# Sequence changes in an antibody Fv against a Dyadobacter oxidoreductase domain protein

The target is an oxidoreductase FAD/NAD(P)-binding domain-containing protein from Dyadobacter.

Target sequence: MDHTQHHIFVTDETGIAESYQNAKNRLVQHPDDHVSLLFFAENNDALFSREMTILHNHFPERFLVYDELLSTLHPGVLPQETLESVINENTRDEMSFFITGETGFRDLIRRSLVFLGIDTQRIASRDNQSLTL

Starting Fv, with the heavy and light chains each numbered sequentially: VH: EVQLQESGPSLVKPSQTLSLTCSVTGDSVSRKIWSWIRKFPGNKLEYMGYIALSDKTVYHPSLKSRISITRDTSKNQHYLQLSSVTTEDTATYYCANLFKDYWGEGTLVTVSA VL: DIVLTQSPATLSVTPGDSVSLSCRASQSIGKYLHWYQQKSHESPRLLIKYASKSESGIPSRFSGSGSGTDFTLSINSVETEDFGMYFCQQSYTQFTTFGGGTKLEIK

Predicted complex (target, then binder):
């Protein structure tokens, strides 16, 4: 049968615009897939908040947004609460992770995903605003 | 509703391998990270290890030479093997997911000659 | 390994009392401390995760606080179903450990 995908975008403020656009494209192009967008910011601001609300309202069963503060990230290679939540709540056949943002942020998220047992072939970073795995 | 059920022998002789099965219903074993925990007499809990989504395993260092955690997605089960057991391995064994918000009922395993 | 020291080992109370259970870590573990309840003949039950976040379905009389090395589980107005063992567990490292437990018993 068809393999359903969960596309998980993880980004800071520097990558949010590209992640939002790619998330929207995946929702449009893949009607059986789910998309999650994990947005880590330095403070509670409204950057893309309106756009993400509209996108969720169009795809309420398939698009979830997790707004987080950068200060909540574990500085080591240990699990991050939000990443654990997304993994635990997954209902699709496969998960793929797309990380955008500053180098330090991307390295931390990648290492956390490896710690949680995500295959590195399922993790794409920085230049993966297009579909590459 | 997610349910976990441990099964296996209740008595194992020293130097043998302890083998337990965790049967999962209400979720897919491929969608979670599954772990094993044991409770010794005296109410001490010990985390033993887990099997990741990629089938990579992480074991507590004190058990690393003796432990194996595996899974079978076709049966929706995961397994614990603990080799070269001694009476100090007598405990109630639990399977649980990584967050430990789903626990099996536990199974008492006694290691005795 | 990170050692979690729970105190007191036993706490005897009358239903209706409010109590605090302590968990101290041998090094800073940030907020990566979780609390479990285990009643007689039952499996452990997750109450509080990440020091202060209540699990779904947990009565509001349970609350957690602390960060770093000192953590507290508070039970406001203990009920008869609350008696049993309480364990803390750290997830700061991949080799997670549990505390020795606190037994909450009827006075």
């Amino acid at each position: 049968m068809d393999h359903t995908q969960h596309h998980i975008f993880v980004t800071d403020e520097t990558g949010i615009a590209e992640s939002y656009q790619n998330a929207k494209n995946r929702l449009v192009q893949h009607p059986d897939d789910h998309v999650s967008l994990l947005f880590f910011a330095e403070n509670n601001d409204a950057l893309f908040s309106r756009e993400m609300t509209i996108l969720h309202n169009h795809f309420p069963e398939r698009f979830l947004v997790y707004d987080e503060l950068l200060s909540t990230l574990h500085p080591g290679v240990l699990p991050q609460e939000t990443l654990e939540s997304v993994i635990n709540e997954n209902t699709r056949d496969e998960m793929s992770f797309f990380i955008t943002g500053e180098t330090g942020f991307r390295d931390l998220i990648r290492r956390s995903l490896v710690f949680l047992g995500i295959d590195t072939q399922r993790i794409a970073s920085r230049d993966n605003q297009s579909l590459t795995l | 509703e997610v349910q976990l059920q441990e099964s296996g022998p209740s008595l194992v002789k020293p130097s043998q391998t302890l083998s337990l099965t965790c049967s999962v219903t209400g979720d897919s074993v491929s969608r979670k990270i599954w772990s094993w925990i044991r409770k010794f007499p005296g109410n001490k809990l010990e985390y033993m290890g887990y099997i990741a989504l990629s089938d990579k395993t992480v074991y507590h260092p004190s058990l690393k030479s003796r432990i194996s955690i595996t899974r079978d997605t076709s049966k929706n089960q995961h397994y614990l093997q603990l080799s070269s057991v001694t009476t100090e391995d007598t405990a109630t064994y639990y399977c649980a997911n990584l967050f430990k918000d789903y626990w099996g009922e536990g199974t008492l395993v006694t290691v005795s000659a | 390994d990170i050692v979690l020291t729970q105190s007191p080992a036993t706490l005897s109370v009358t239903p209706g009392d409010s109590v605090s259970l302590s968990c101290r870590a041998s090094q800073s573990i940030g907020k990566y401390l979780h609390w479990y309840q285990q009643k007689s003949h039952e499996s452990p039950r997750l109450l509080i995760k990440y020091a202060s976040k209540s699990e779904s379905g947990i009565p509001s009389r349970f609350s957690g606080s602390g960060s770093g090395t000192d953590f507290t589980l508070s039970i406001n107005s203990v009920e008869t179903e609350d008696f049993g063992m309480y364990f803390c567990q750290q997830s700061y490292t991949q080799f997670t450990t549990f505390g020795g437990g606190t037994k909450l018993e009827i006075k």

All structures and effects on binding are computed predictions, not measurements.

## Variant 1

Light Y32->F + S91->R + T93->K is applied to the starting design, the initial baseline, which has no reliable placement on the target and so no assignable contacts. After these changes, the binder is predicted to bind more loosely. Its placement is still uncertain, so contacts cannot explain the decline.

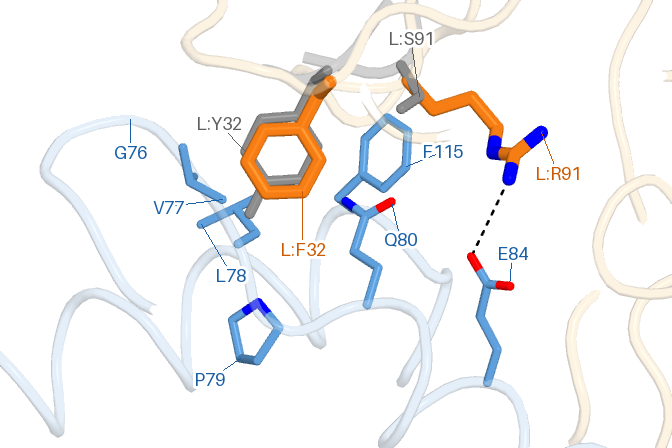
Light Y32->F + S91->R near target V77, Q80 and E84, with old side chains gray, new ones orange and target residues blue. Here and below, any dashes link polar atoms that lie close in one sampled model; the text goes by what most predictions agree on, which may be fewer bonds.

## Variant 2

Heavy K32->R + heavy S54->K + light S91->R alters CDR-H1, CDR-H2 and CDR-L3, again at residues without defined contacts. Predicted binding strength seems far higher than for the baseline, and this variant becomes the new baseline.

The Fv now adopts a defined pose. Heavy R32 lies against target N88 and hydrogen-bonds to the backbone of target N90. Heavy K54 contacts target G117 and forms a salt bridge with target D119, while light R91 meets target E81. The added positive charge plausibly suits this acidic surface, but no single change can be credited.

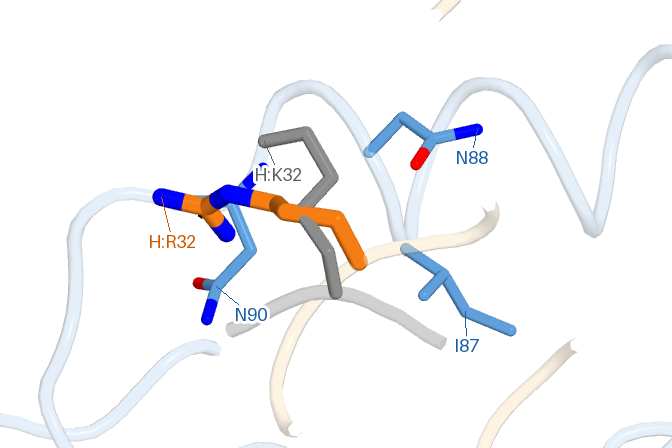
Heavy K32->R with target I87, N88 and N90.

## Variant 3

Heavy L53->V shortens a CDR-H2 residue that rests against target I87 and G117 and shares a backbone-to-backbone hydrogen bond with target L116. If the binder acquires this change, the complex is expected to be much less stable. No reliable pose remains. Valine branches closer to the backbone and may fail to reach the nonpolar surface that leucine covers.

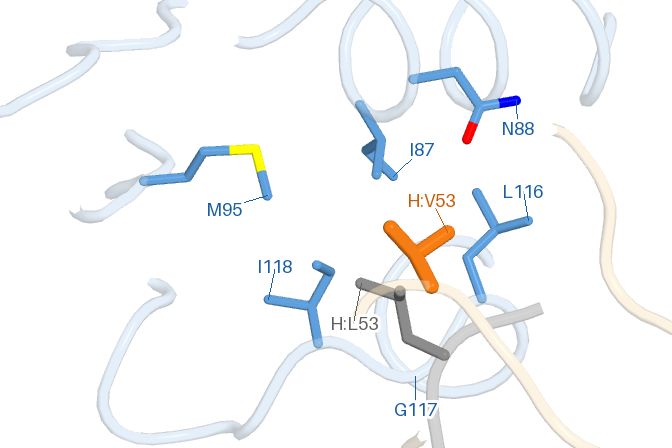
Heavy L53->V with target I87, L116 and G117.

## Variant 4

Heavy R32->K + T57->A replaces the arginine that contacts target N88 and N90, along with a CDR-H2 threonine that has no consistent target contact. The variant is predicted to be strongly affinity-lowering, and its position on the target is unresolved. Because lysine preserves the charge, arginine's flat, hydrogen-bonding guanidinium group may be what matters, although heavy A57 could also unsettle its own loop.

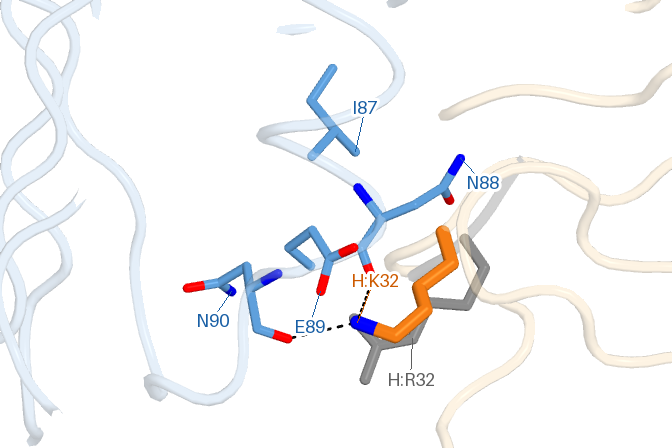
Heavy R32->K with target N88, E89 and N90.

## Variant 5

Heavy R32->Y + A52->Y introduces two aromatic rings, where arginine engages target N88 and N90 and alanine sits against target L116. Predicted affinity for the target is far lower than the baseline's, with no dependable pose. Tyrosine may be too bulky at heavy 52, or may fail to reproduce the hydrogen bond at heavy 32.

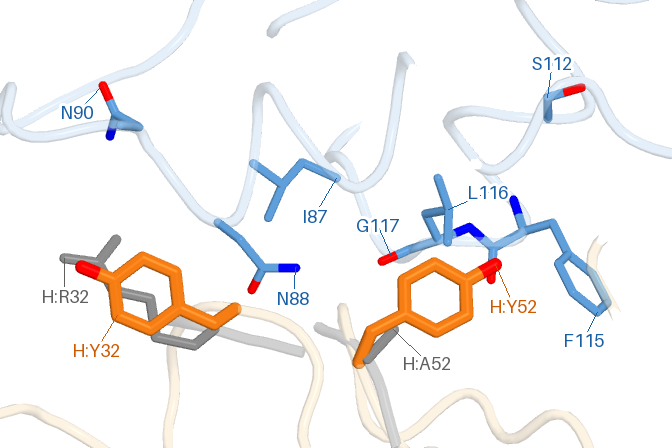
Heavy R32->Y + A52->Y with target N88, N90 and L116.

## Variant 6

This variant carries heavy I33->Y + light R91->K + light Y92->Q. In CDR-H1, heavy I33 contacts target E84, I87 and N88, and its backbone hydrogen-bonds to that asparagine. In CDR-L3, light R91 and Y92 touch target E81 and T72, respectively. After these changes, the binder is predicted to bind much more loosely and has no settled placement. Crowding of the target helix by the new tyrosine is one possible cause, and lost light-chain packing is another.

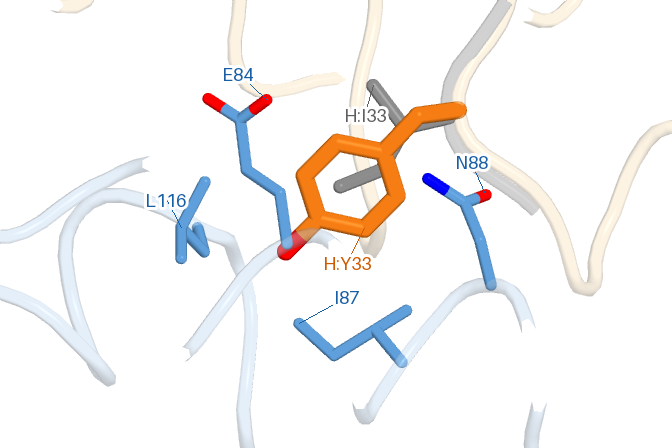
Heavy I33->Y with target E84, I87 and N88.

## Variant 7

Heavy R32->W + light R91->N removes two arginines, the first contacting target N88 and N90 and the second target E81. Modelled binding strength appears lower than for the baseline.

The Fv docks differently. Heavy W32 lies against target E81 and makes a backbone hydrogen bond to target E84, while light N91 meets target F115. The shift suggests that one or both arginines help set the baseline orientation.

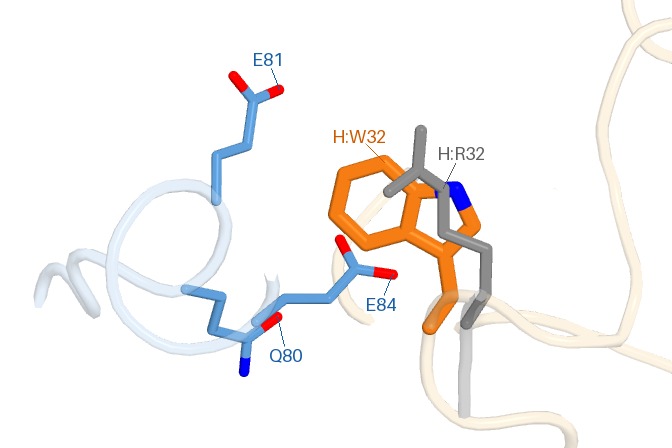
Heavy R32->W with target Q80, E81 and E84.

## Variant 8

Heavy K54->G removes the side chain that contacts target G117 and pairs with target D119. With this change, the complex is expected to be about as stable as before, and the baseline keeps its lysine. Glycine only grazes target G117. The salt bridge thus appears dispensable, perhaps because an exposed ion pair gains little over interacting with water.

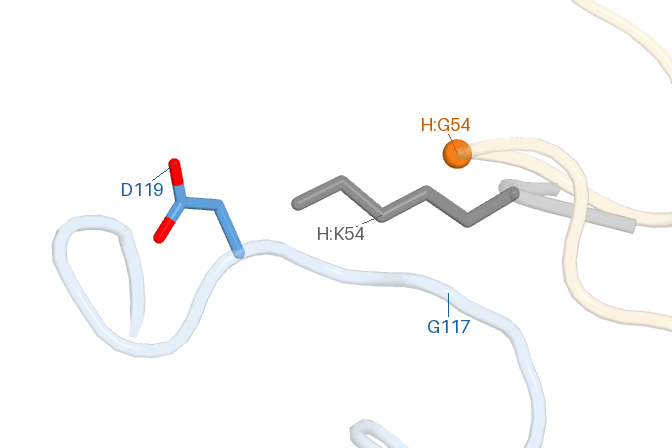
Heavy K54->G with target G117 and D119.

## Variant 9

Heavy K54->D reverses the charge of the same residue beside target G117 and D119. The prediction classes this variant as strongly affinity-lowering, and no clear binding mode emerges. Since glycine is tolerated, losing lysine is an unlikely explanation on its own. Repulsion between the new carboxylate and target D119 fits both results.

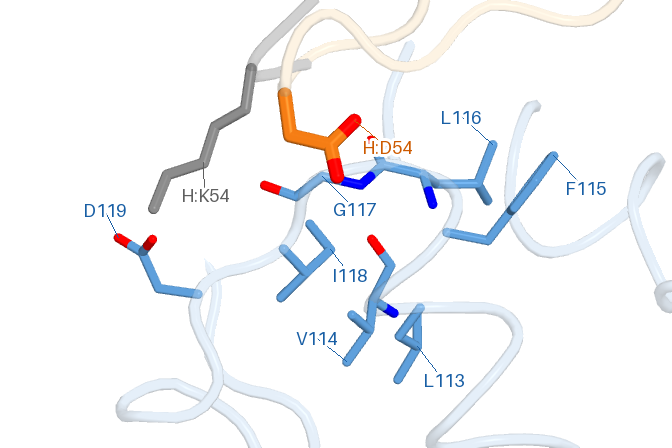
Heavy K54->D with target G117, I118 and D119.

## Variant 10

Heavy R32->S + Y50->D replaces the arginine at target N88 and N90 and a CDR-H2 tyrosine that lies against target E84 and hydrogen-bonds to it. Relative to the baseline, computed affinity is far lower, and the pose is uncertain. Serine is probably too short to reach the target backbone, and aspartate would bring negative charge near target E84. Either could account for the loss.

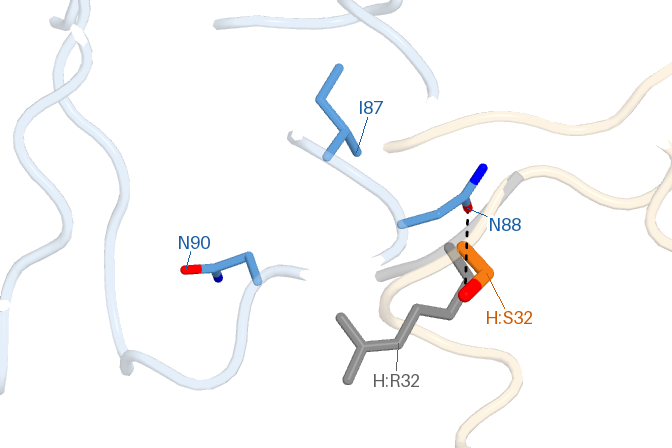
Heavy R32->S with target I87, N88 and N90.

## Variant 11

Heavy L53->M places a flexible, unbranched side chain where leucine meets target I87, L116 and G117. After this change, the binder is expected to bind far more loosely and cannot be placed with confidence. Together with the valine result, this suggests that the site depends on leucine's shape as well as its hydrophobicity.

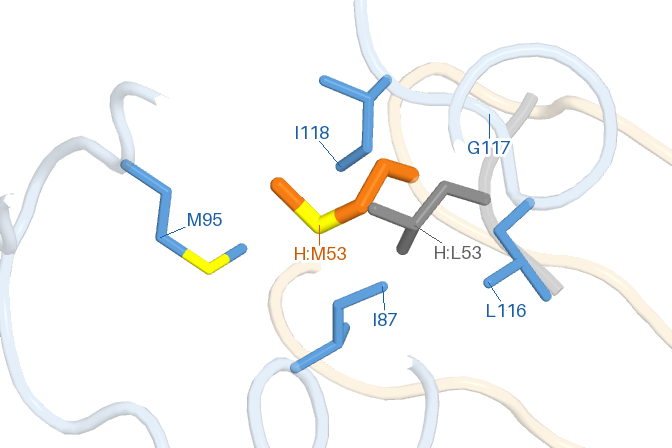
Heavy L53->M with target I87, M95, L116 and G117.

## Variant 12

Light G30->S adds a small polar side chain at a CDR-L1 position with no persistent target contact. Predicted binding strength seems higher than for the baseline, and the change is carried forward. Serine only brushes target L69 and T72, which hardly explains the gain. It may instead help by making the loop less flexible.

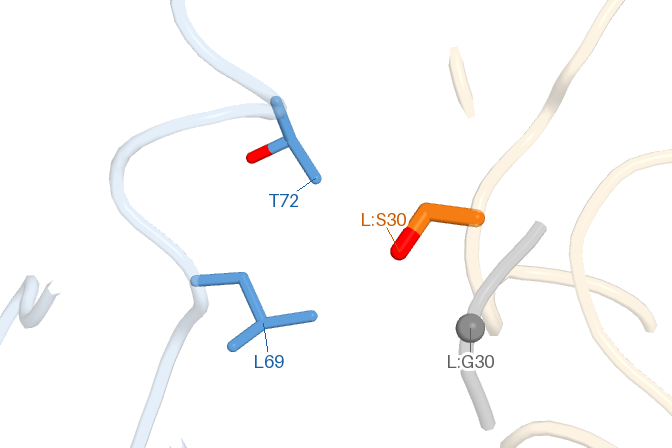
Light G30->S with target L69 and T72.

## Variant 13

This variant combines heavy I33->L + heavy K100->Y + light H34->K. Heavy I33 lies against target E84, I87 and N88. Heavy K100, in CDR-H3, touches target N88 and forms a salt bridge with target E89, while light H34, in CDR-L1, hydrogen-bonds to target E81.

With all three changes, the modelled complex is much less stable and has no well-defined pose. Altered branching at heavy 33, lost charge at heavy 100 or a poor fit of lysine at light 34 could each disturb the hold on the target helix.

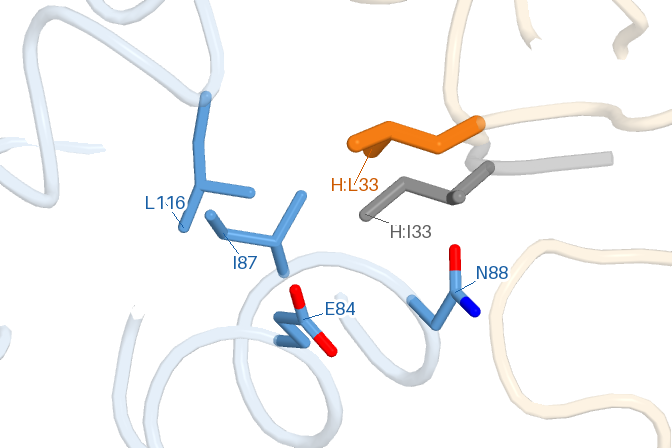
Heavy I33->L with target E84, I87 and N88.

## Variant 14

Heavy V58->F + light Y32->R alters CDR-H2 and CDR-L1. The valine touches target F115, while the tyrosine contacts target E68, T72 and E81 and hydrogen-bonds to the first of these. The variant is predicted to be affinity-enhancing and becomes the baseline.

Light R32 forms salt bridges with target E68 and E81, and heavy F58 keeps the contact with target F115. Nearby, heavy Y50 now reaches target L116 and heavy K56 reaches target F115. Light K31 loses its hydrogen bond to the target D67 backbone and its salt bridge with target E68. Charge pairing and aromatic packing may outweigh those losses, but their contributions cannot be separated.

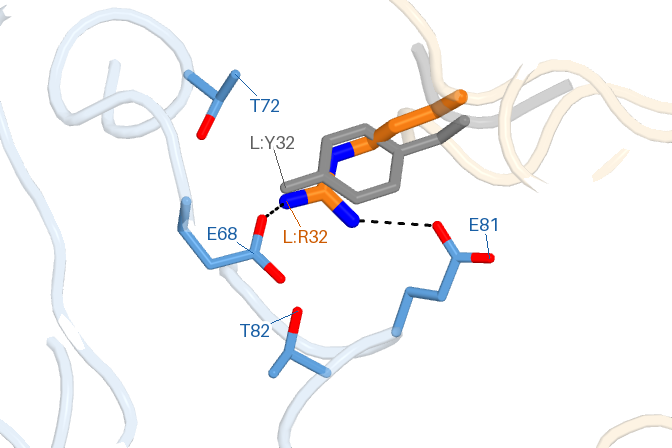
Light Y32->R with target E68, T72 and E81.

## Final design and target preferences

Variant 14 is the best design overall, carrying heavy K32->R + S54->K + V58->F and light G30->S + Y32->R + S91->R. It is predicted to bind far better than the starting design, with moderate confidence in the interface.

Final sequence: VH: EVQLQESGPSLVKPSQTLSLTCSVTGDSVSRRIWSWIRKFPGNKLEYMGYIALKDKTFYHPSLKSRISITRDTSKNQHYLQLSSVTTEDTATYYCANLFKDYWGEGTLVTVSA VL: DIVLTQSPATLSVTPGDSVSLSCRASQSISKRLHWYQQKSHESPRLLIKYASKSESGIPSRFSGSGSGTDFTLSINSVETEDFGMYFCQQRYTQFTTFGGGTKLEIK

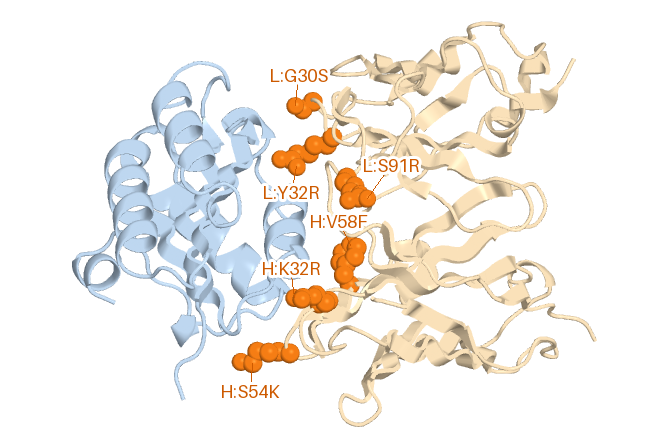
The final complex, with the target pale blue, the binder pale orange and side chains that differ from the start as orange spheres.

The predictions favor positive charge and hydrogen-bond donors facing target E68 and E81. Light R32 pairs with both, while light R91 and H34 converge on the latter. Along the helix from target E81 to N88, heavy I33 and F99 supply nonpolar packing, and heavy N97 hydrogen-bonds to target N88. Heavy R31 and R32 bond to the backbone of the following loop. Arginine appears preferred at heavy 32, although every replacement there comes with another change.

At target F115 to G117, the predictions favor a close nonpolar fit from CDR-H2. The clearest requirement is leucine at heavy 53. A small residue at heavy 52 and an aromatic one at heavy 58 are supported only by combined changes. At the edge of the interface, serine is preferred to glycine at light 30, and heavy 54 accepts lysine or glycine, its salt bridge being absent from the final model.

The predictions argue against valine or methionine at heavy 53 and against aspartate at heavy 54, beside target D119. Less directly, they discourage an acidic residue at heavy 50, added bulk at heavy 33 or 52, and loss of the arginines at heavy 32 and light 91.